# Antibody Fv variants against a Woesearchaeota eL8/eL30-family protein

The starting design is an antibody Fv set against a ribosomal protein eL8/eL30/eS12/Gadd45 domain-containing protein from a Candidatus Woesearchaeota archaeon. All structures and binding effects here are computational predictions, not measurements.

Target sequence: MKELKSLIEKGQVTVGTDLTLKNLRLGKIEKVLITKNCPADVREEILRFSDEVKIEQIDKTNIELGTICKKPYAISIIGYLKEK

Starting design: VH: EVQLQESGPSLVKPSQTLSLTCSVTGDSYSEDKWSWIRKFPGNKLEYMGYIRYGGRRKYHPSLKSRISITRDTSKNQYYLQLNSVTTEDTATYYCASTLLDVWGAGTTVTVSS VL: DIVLTQSPATLSVTPGDSVSLSCRASQSIDFLLHWYQQKSHESPRLLIKYAKTSVSGIPSRFSGSGSGTDFTLSINSVETEDFGMYFCQQTHIKVRTFGGGTKLEIK

Backbone model:
């Protein structure tokens, strides 16, 4: 979690559903975090990649993750970009 | 709704290449991954591999040396090639959507001399 | 590879009975387990996704439970159209695999 703020500042993660899905389809994501209260339809979209990338459900709400990322909105999905 | 239909030969000789086509029709807006699965005599299912719309593919390790899955996006068709077939490749072959929630009718291929 | 072991291999029941079908994974697959039905001369049909999630158009008598390595498909009050093969399938990171199947047949 502490590392997440640094990675966001370095542009090494995707924040939010649309950007994460775009990069998943391009094969650029190595891991995805989903919040425990991620909306069901969003969660299912991400889970379609479960046999390609690591998916971790974290014990945080999307409001809590938004706060960790210093955003004024809820964040359900974080994608970790592959190196390079 | 999306519909899938397999086509190809019903009989292939040993050592030849098995070539099958999956034709996709209807509303496939949400589908981005197309799989090939086969069912052996004795009701055993094997996931063979997939191709995504963007061309990325993944194969079952036991088939990796013999399998090729390709696509023609202009025809909305997906292809399976299995090289150097033996009688053990006799099966019913299916194509299916991303979560295997829509399947084709299947096509039975017998490998026999 | 992740091996899915289904038991029993065959289950003989009378219509109206309630039954449970087991699927056990060789390592944890979290909730990434799906159930399919295949009747004679038909393609497989998805019944339950992600261990417990109902699929539109599937009768409510079908339900799923479990997580990790132990999963169950329950059929409450079996009907005559329910006889056939039942397969579990996993989508954990690695190659997808199927269980060996359970045959549900009339007693």
């Amino acid at each position: 979690m502490k590392e997440l703020k640094s990675l966001i500042e370095k542009g090494q993660v995707t924040v939010g559903t649309d950007l994460t899905l775009k990069n998943l389809r391009l094969g650029k994501i190595e891991k995805v975090l989903i919040t425990k209260n991620c909306p069901a339809d969003v969660r299912e979209e991400i889970l379609r990649f479960s046999d390609e990338v690591k998916i971790e459900q974290i014990d945080k709400t999307n409001i809590e993750l938004g706060t960790i990322c210093k955003k004024p909105y809820a964040i359900s999905i974080i994608g970790y970009l592959k190196e390079k | 709704e999306v519909q899938l239909q397999e086509s190809g030969p019903s009989l292939v000789k040993p050592s030849q290449t098995l070539s099958l086509t999956c034709s996709v029709t209807g509303d496939s807006y949400s589908e981005d991954k197309w799989s090939w699965i086969r069912k052996f005599p004795g009701n055993k299912l094997e996931y063979m591999g997939y191709i995504r719309y963007g061309g990325r593919r993944k194969y079952h390790p036991s088939l990796k040396s013999r399998i090729s899955i390709t696509r023609d996006t202009s025809k909305n068709q997906y292809y399976l090639q299995l090289n150097s077939v033996t009688t053990e490749d006799t099966a019913t072959y299916y194509c299916a959507s991303t979560l295997l929630d829509v399947w084709g009718a299947g096509t039975t291929v017998t490998v026999s001399s | 590879d992740i091996v899915l072991t289904q038991s029993p291999a065959t289950l003989s029941v009378t219509p109206g009975d309630s039954v449970s079908l087991s699927c056990r994974a060789s390592q944890s697959i979290d909730f990434l387990l799906h159930w399919y039905q295949q009747k004679s001369h038909e393609s497989p049909r998805l019944l339950i996704k992600y261990a417990k999630t109902s699929v539109s158009g599937i009768p409510s008598r079908f339900s799923g439970s479990g997580s990790g390595t132990d999963f169950t498909l329950s059929i409450n009050s079996v009907e005559t159209e329910d006889f056939g093969m039942y397969f579990c399938q996993q989508t954990h990171i690695k190659v997808r695999t199927f269980g060996g199947g359970t045959k549900l047949e009339i007693k």

Numbering is sequential along each chain, not by an antibody scheme.

The Fv sits over a target helix carrying Glu44, Leu47, Arg48 and Phe49, and the following loop, Ser50 to Val53. Heavy Lys33, Arg52 and Arg56 and light Arg96 form salt bridges with the loop's acidic pair, Asp51 and Glu52. Light CDR-L3 hydrogen-bonds along this loop, CDR-L1 and CDR-L2 rest on the helix, and heavy CDR-H2 reaches target Arg25 in another helix.

Each variant is built on the best design so far, called the template.

## 1. Heavy Arg56Ile

All told, the heavy Arg56Ile variant is predicted to bind the target more strongly. This CDR-H2 arginine bonds to the backbone of target Arg25 and pairs with Glu52, whereas isoleucine only grazes that region. However, heavy Glu31 gains packing and a salt bridge with target Arg25, and heavy Arg52 bonds to the target Leu24 backbone, though heavy Thr98 leaves target Arg48. Removing a long cation may let its neighbours settle better. This variant becomes the template.

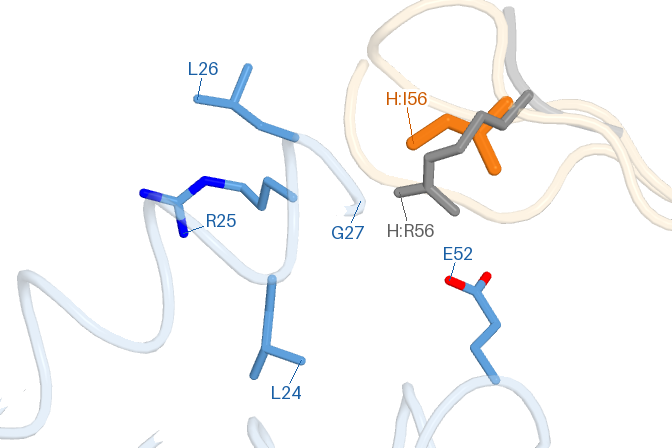
Heavy Arg56Ile near target Leu24 to Gly27 and Glu52, with the old side chain gray, the new one orange and target residues blue. The close-ups each come from a single predicted structure, whose polar contacts are dashed; some don't hold up in repeat predictions, and the text doesn't count them.

## 2. Heavy Tyr53Asp and light Asp30Ser

Judged against the template, the modelled hold of the heavy Tyr53Asp, light Asp30Ser variant is neither firmer nor looser. In CDR-H2, Tyr53 packs against target Arg25, but the short aspartate hardly reaches it, and heavy Glu31 loses its contacts there too. Light position 30 makes no lasting contact either way. The contacts do not explain why these losses are tolerated. The template stays.

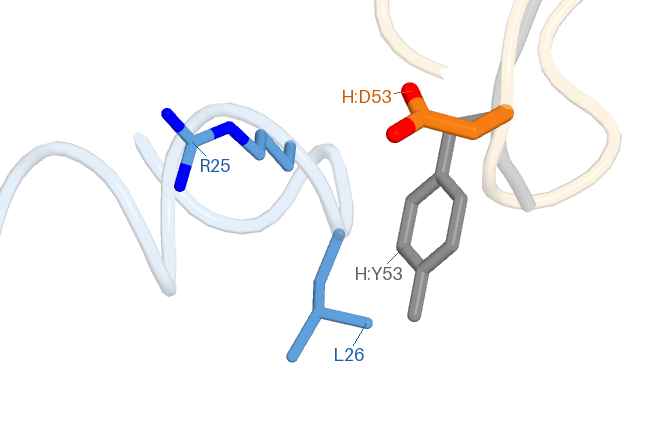
Heavy Tyr53Asp beside target Arg25 and Leu26.

## 3. Light Lys49Thr and Tyr50Met

Built into the template, light Lys49Thr and Tyr50Met are predicted to loosen binding sharply. Framework Lys49 pairs with target Glu44, and Tyr50 of CDR-L2 lies against Glu44 and Leu47. The variant has no reliable placement on the target. Losing the charge and the ring together plausibly releases this helix, and neither substitution is kept.

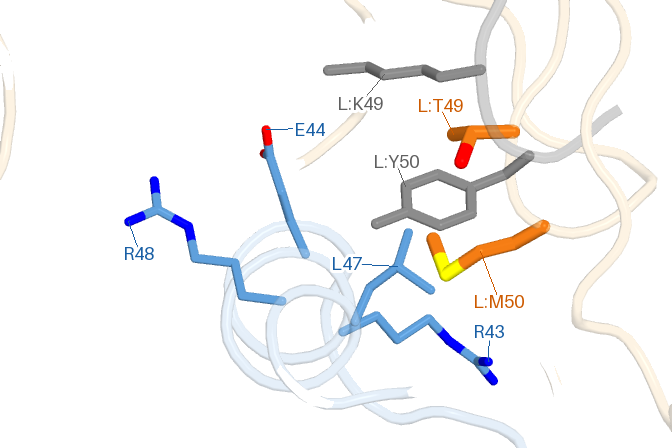
Light Lys49Thr and Tyr50Met by target Arg43, Glu44, Leu47 and Arg48.

## 4. Light Tyr50His

The computed affinity of the light Tyr50His variant comes out about even with the template's. Histidine keeps the packing on target Leu47 but gives up that on Glu44. A smaller ring apparently suffices, suggesting that Leu47 is the more useful contact for this position. The template retains tyrosine.

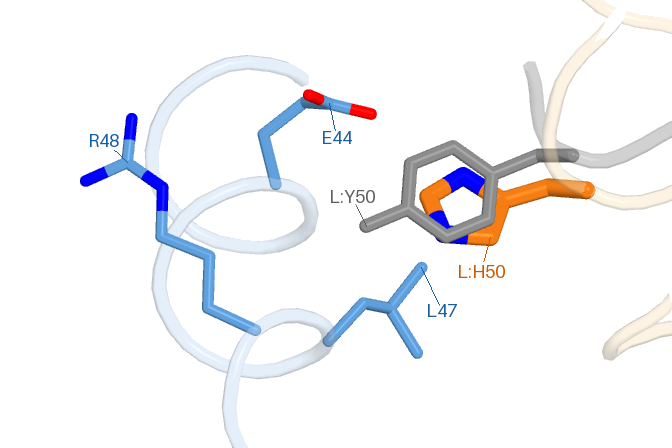
Light Tyr50His against target Glu44, Leu47 and Arg48.

## 5. Heavy Lys33Asp and light Tyr50Ile

Introducing heavy Lys33Asp and light Tyr50Ile is expected to lower binding greatly. Lys33 in CDR-H1 bridges target Asp51 and Glu52 and bonds to the Arg48 backbone. Aspartate would probably repel that acidic pair, while isoleucine removes the ring over target Leu47. No dependable complex emerges, the two effects cannot be separated, and both substitutions are dropped.

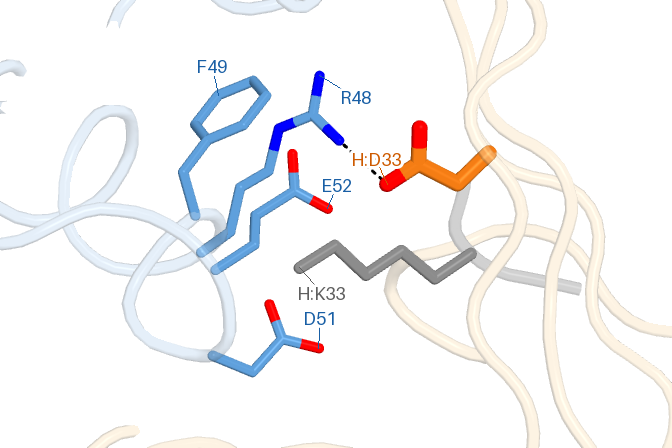
Heavy Lys33Asp near target Arg48, Phe49, Asp51 and Glu52.

## 6. Heavy Arg52Gly and light Tyr50Glu

Overall, the heavy Arg52Gly, light Tyr50Glu variant is predicted to bind far more weakly. Arg52 in CDR-H2 bonds to the backbone of target Leu24 and Arg25, packs against Arg25, Phe49 and Glu52, and pairs with Glu52. Glycine has no side chain for these jobs, and the new glutamate would face acidic target Glu44. The binding mode becomes uncertain, and the template stands.

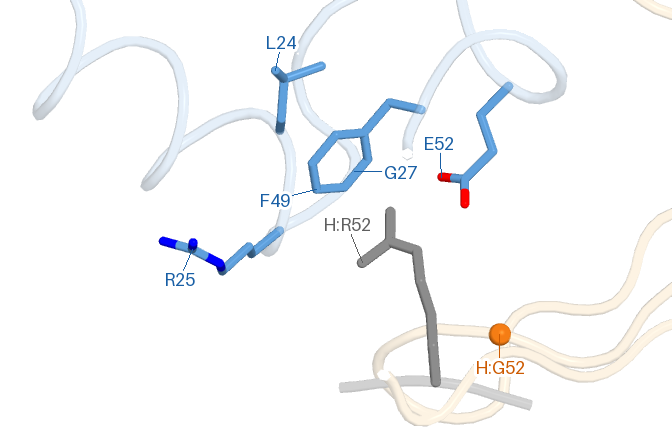
Heavy Arg52Gly among target Leu24, Arg25, Gly27, Phe49 and Glu52.

## 7. Heavy Arg52Ile and Leu99Phe

Compared with the template, the heavy Arg52Ile, Leu99Phe variant has a looser predicted hold. Isoleucine only brushes the target, and heavy Tyr50 and light Ile93 stop packing on target Glu52. In CDR-H3, Phe99 keeps leucine's contact with target Arg48 and adds Phe49. Heavy Tyr53 and Gly54 also gain contacts at target Leu26 and Arg25, respectively. These additions apparently cannot replace the arginine's polar bonds, and neither substitution is carried forward.

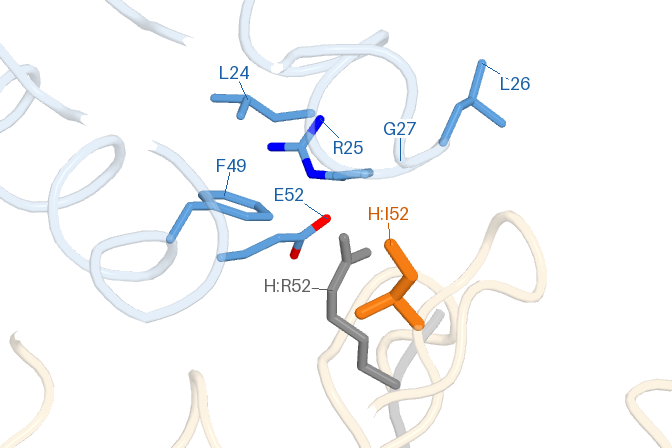
Heavy Arg52Ile facing target Leu24 to Gly27, Phe49 and Glu52.

## 8. Heavy Arg52Tyr

Placed in the template, heavy Arg52Tyr loosens modelled binding severely. The Fv no longer settles into a trustworthy position. Tyrosine offers bulk and a hydroxyl, but probably cannot mimic a charged group that links target Glu52 to the Leu24 and Arg25 backbone. This lone substitution shows how much the prediction depends on the arginine, which stays.

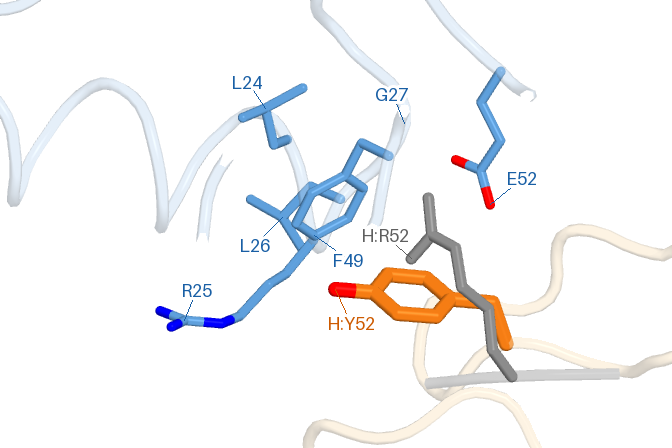
Heavy Arg52Tyr with target Leu24 to Gly27, Phe49 and Glu52.

## 9. Light Leu32Asp and Tyr50Lys

The predicted affinity of the light Leu32Asp, Tyr50Lys variant falls far behind the template's. Leu32 in CDR-L1 rests on target Ser50, and Tyr50 covers target Glu44 and Leu47. Both packing residues become charged, which may be costly where water is excluded, although the variant's placement is too uncertain to tell. The template is unchanged.

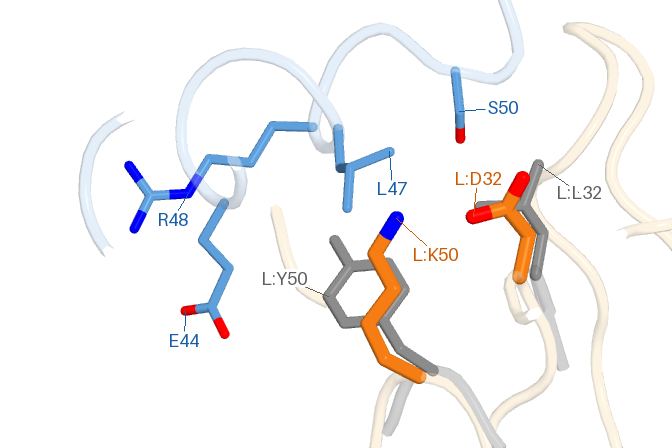
Light Leu32Asp and Tyr50Lys, laid onto the template's pose, near target Glu44, Leu47, Arg48 and Ser50.

## 10. Heavy Ile56Tyr and light Ile93Phe

Introducing heavy Ile56Tyr and light Ile93Phe lowers computed binding. Ile93 in CDR-L3 makes a backbone hydrogen bond with target Ser50 and packs along Glu52 to Lys54; phenylalanine merely skims Asp51. Tyr56 just reaches target Glu52, and the neighbouring contact changes from variant 1 are reversed. Either ring may be too bulky for its site, and neither is kept.

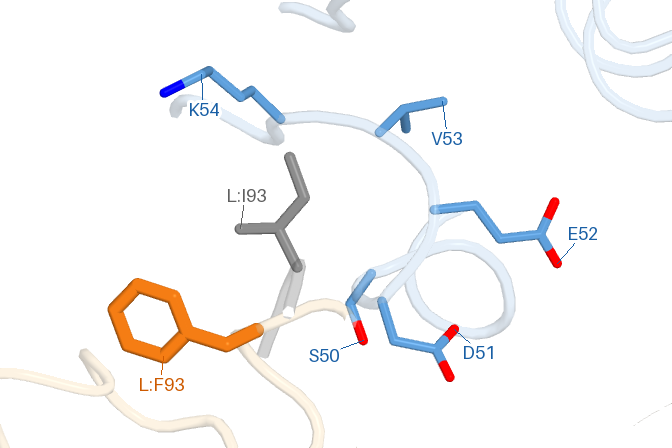
Light Ile93Phe alongside target Ser50 to Lys54.

## 11. Heavy Arg52His and light Phe31Trp

On balance, the heavy Arg52His, light Phe31Trp variant is expected to bind much more weakly. Histidine still bonds to the target Arg25 backbone, but loses the Glu52 salt bridge and the Leu24 and Phe49 contacts. Heavy Asp32 replaces Glu31 as the partner of target Arg25. In CDR-L1, tryptophan packs on target Leu47 as phenylalanine does, so the missing arginine is the likelier cause. The template stays.

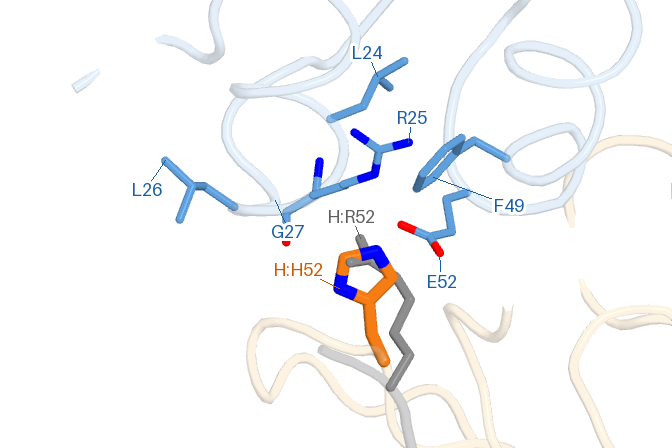
Heavy Arg52His near target Leu24 to Gly27, Phe49 and Glu52.

## 12. Heavy Ile56Glu and Lys58Asn

Relative to the template, the modelled grip of the heavy Ile56Glu, Lys58Asn variant is looser. Glu56 brings a like charge close to target Glu52, and Asn58 lacks lysine's bond to the target Asp51 backbone. Despite some new packing, heavy Glu31 loses target Arg25, and heavy Lys33 loses its bond to target Arg48. A more negative CDR-H2 probably suits the acidic loop poorly, so the template keeps both residues.

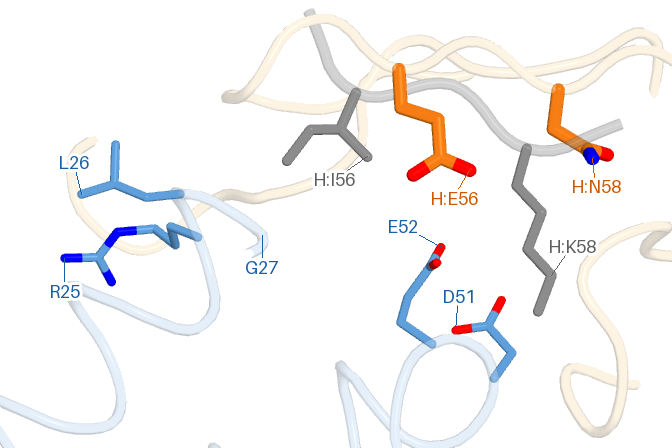
Heavy Ile56Glu and Lys58Asn by target Arg25 to Gly27, Asp51 and Glu52.

## 13. Light Lys49Ala

Made in the template, light Lys49Ala is predicted to loosen binding. Alanine cannot reach target Glu44, so the salt bridge disappears, and light Ile93 also slips off target Lys54. This framework charge appears to contribute in its own right, consistent with variant 3. Lysine is retained.

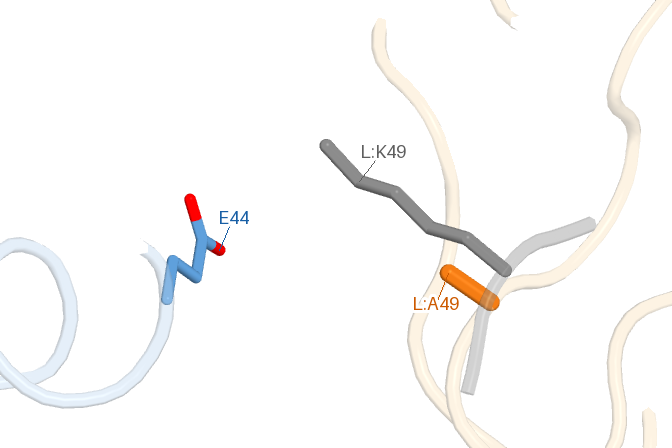
Light Lys49Ala opposite target Glu44.

## 14. Heavy Ile56Leu and light Leu32Asn

The expected affinity of the heavy Ile56Leu, light Leu32Asn variant comes out far behind the template's. No convincing complex is found. The heavy substitution is conservative and at a lightly touching position, so suspicion falls on the polar replacement for Leu32 over target Ser50. That fits variant 9, but neither variant isolates it. The template stands.

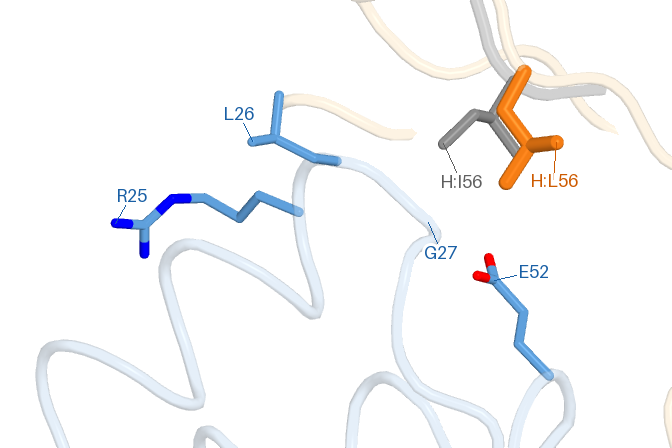
Heavy Ile56Leu, laid onto the template's pose, near target Arg25 to Gly27 and Glu52.

## 15. Heavy Tyr53Glu and Gly54Tyr

Introducing heavy Tyr53Glu and Gly54Tyr is predicted to raise binding. Glu53 keeps the packing on target Arg25 and adds a salt bridge, probably because it reaches farther than the aspartate of variant 2. Where glycine makes no stable contact, Tyr54 covers target Arg25 and Leu26. Heavy Glu31 stops packing on target Arg25. The gain cannot be assigned to either substitution alone, and both enter the template.

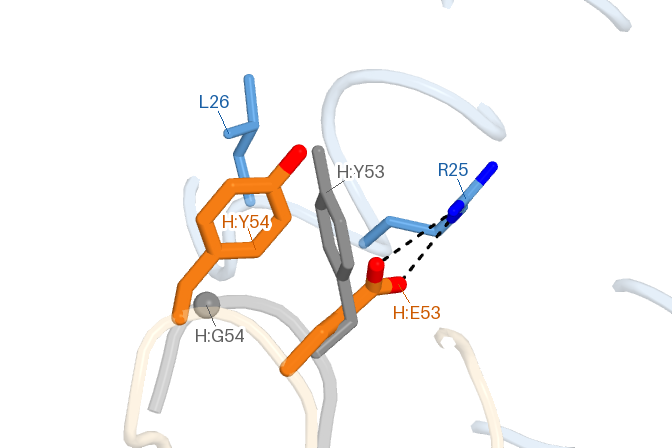
Heavy Tyr53Glu and Gly54Tyr against target Arg25 and Leu26.

## 16. Heavy Arg52Thr and light Phe31Tyr

Taken together, heavy Arg52Thr and light Phe31Tyr give a variant predicted to bind far more weakly than the new template. Its orientation is unresolved. Tyrosine preserves a ring that could cover target Leu47, but threonine is uncharged and probably too short to link target Glu52 with Leu24 and Arg25. Neither substitution is kept.

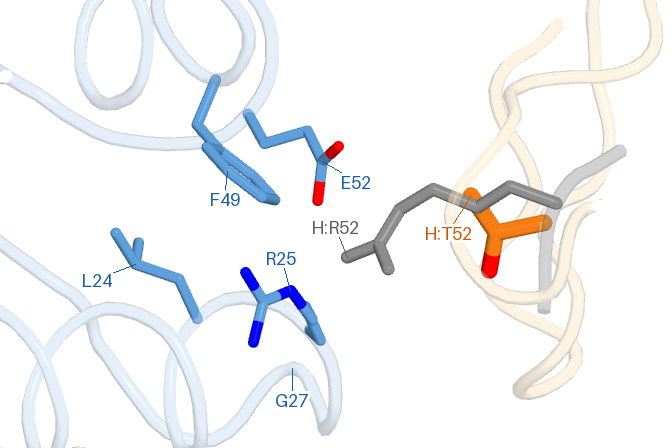
Heavy Arg52Thr among target Leu24, Arg25, Gly27, Phe49 and Glu52.

## 17. Heavy Leu99Tyr and light Lys94Phe

Judged against the template, the heavy Leu99Tyr, light Lys94Phe variant has about the same computed hold. Tyr99 packs on target Arg48 as leucine does. In CDR-L3, Phe94 trades a backbone hydrogen bond with target Asp51 for packing, while light Thr91 and Ile93 also lose backbone bonds to the loop. Added packing by heavy Glu31 and Lys33 may offset this. The template stays.

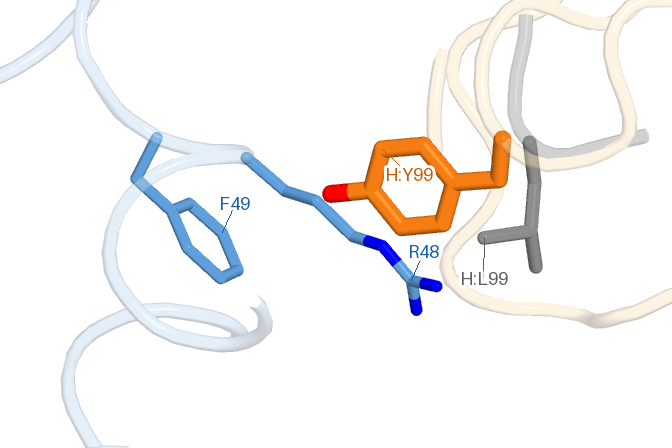
Heavy Leu99Tyr beside target Arg48 and Phe49.

## The best design and what the target favors

The best design is variant 15, carrying heavy Arg56Ile, Tyr53Glu and Gly54Tyr with the original light chain. It is predicted to bind far better than the starting design, with moderate confidence in the interface.

Final design: VH: EVQLQESGPSLVKPSQTLSLTCSVTGDSYSEDKWSWIRKFPGNKLEYMGYIREYGIRKYHPSLKSRISITRDTSKNQYYLQLNSVTTEDTATYYCASTLLDVWGAGTTVTVSS VL: DIVLTQSPATLSVTPGDSVSLSCRASQSIDFLLHWYQQKSHESPRLLIKYAKTSVSGIPSRFSGSGSGTDFTLSINSVETEDFGMYFCQQTHIKVRTFGGGTKLEIK

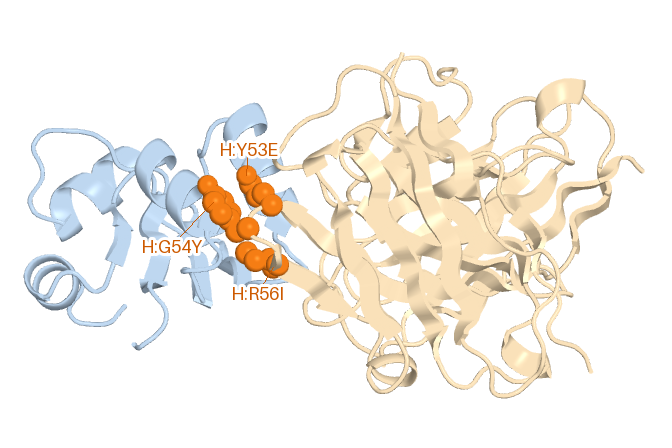
The whole final complex, with the target pale blue, the binder pale orange and side chains that differ from the start as orange spheres.

The predictions favor positive charges around target Asp51 and Glu52, supplied by heavy Lys33, heavy Arg52 and light Arg96, with heavy Lys58 bonding to the loop's backbone. Heavy Arg52 stands out, since every variant replacing it fares worse. At heavy 56, by contrast, isoleucine is preferred to another arginine. Target Arg25 and Leu26 suit glutamate at heavy 53 combined with tyrosine at heavy 54.

On the light chain, the predictions favor Lys49 opposite target Glu44 and a ring at position 50, tyrosine or histidine, over target Leu47. They also support keeping light Leu32 and Ile93 against the target loop, though the evidence there comes from paired substitutions. On similarly paired evidence, they discourage acidic side chains facing the target's acidic residues, polar replacements for light Leu32, and large rings at heavy 56 or light 93.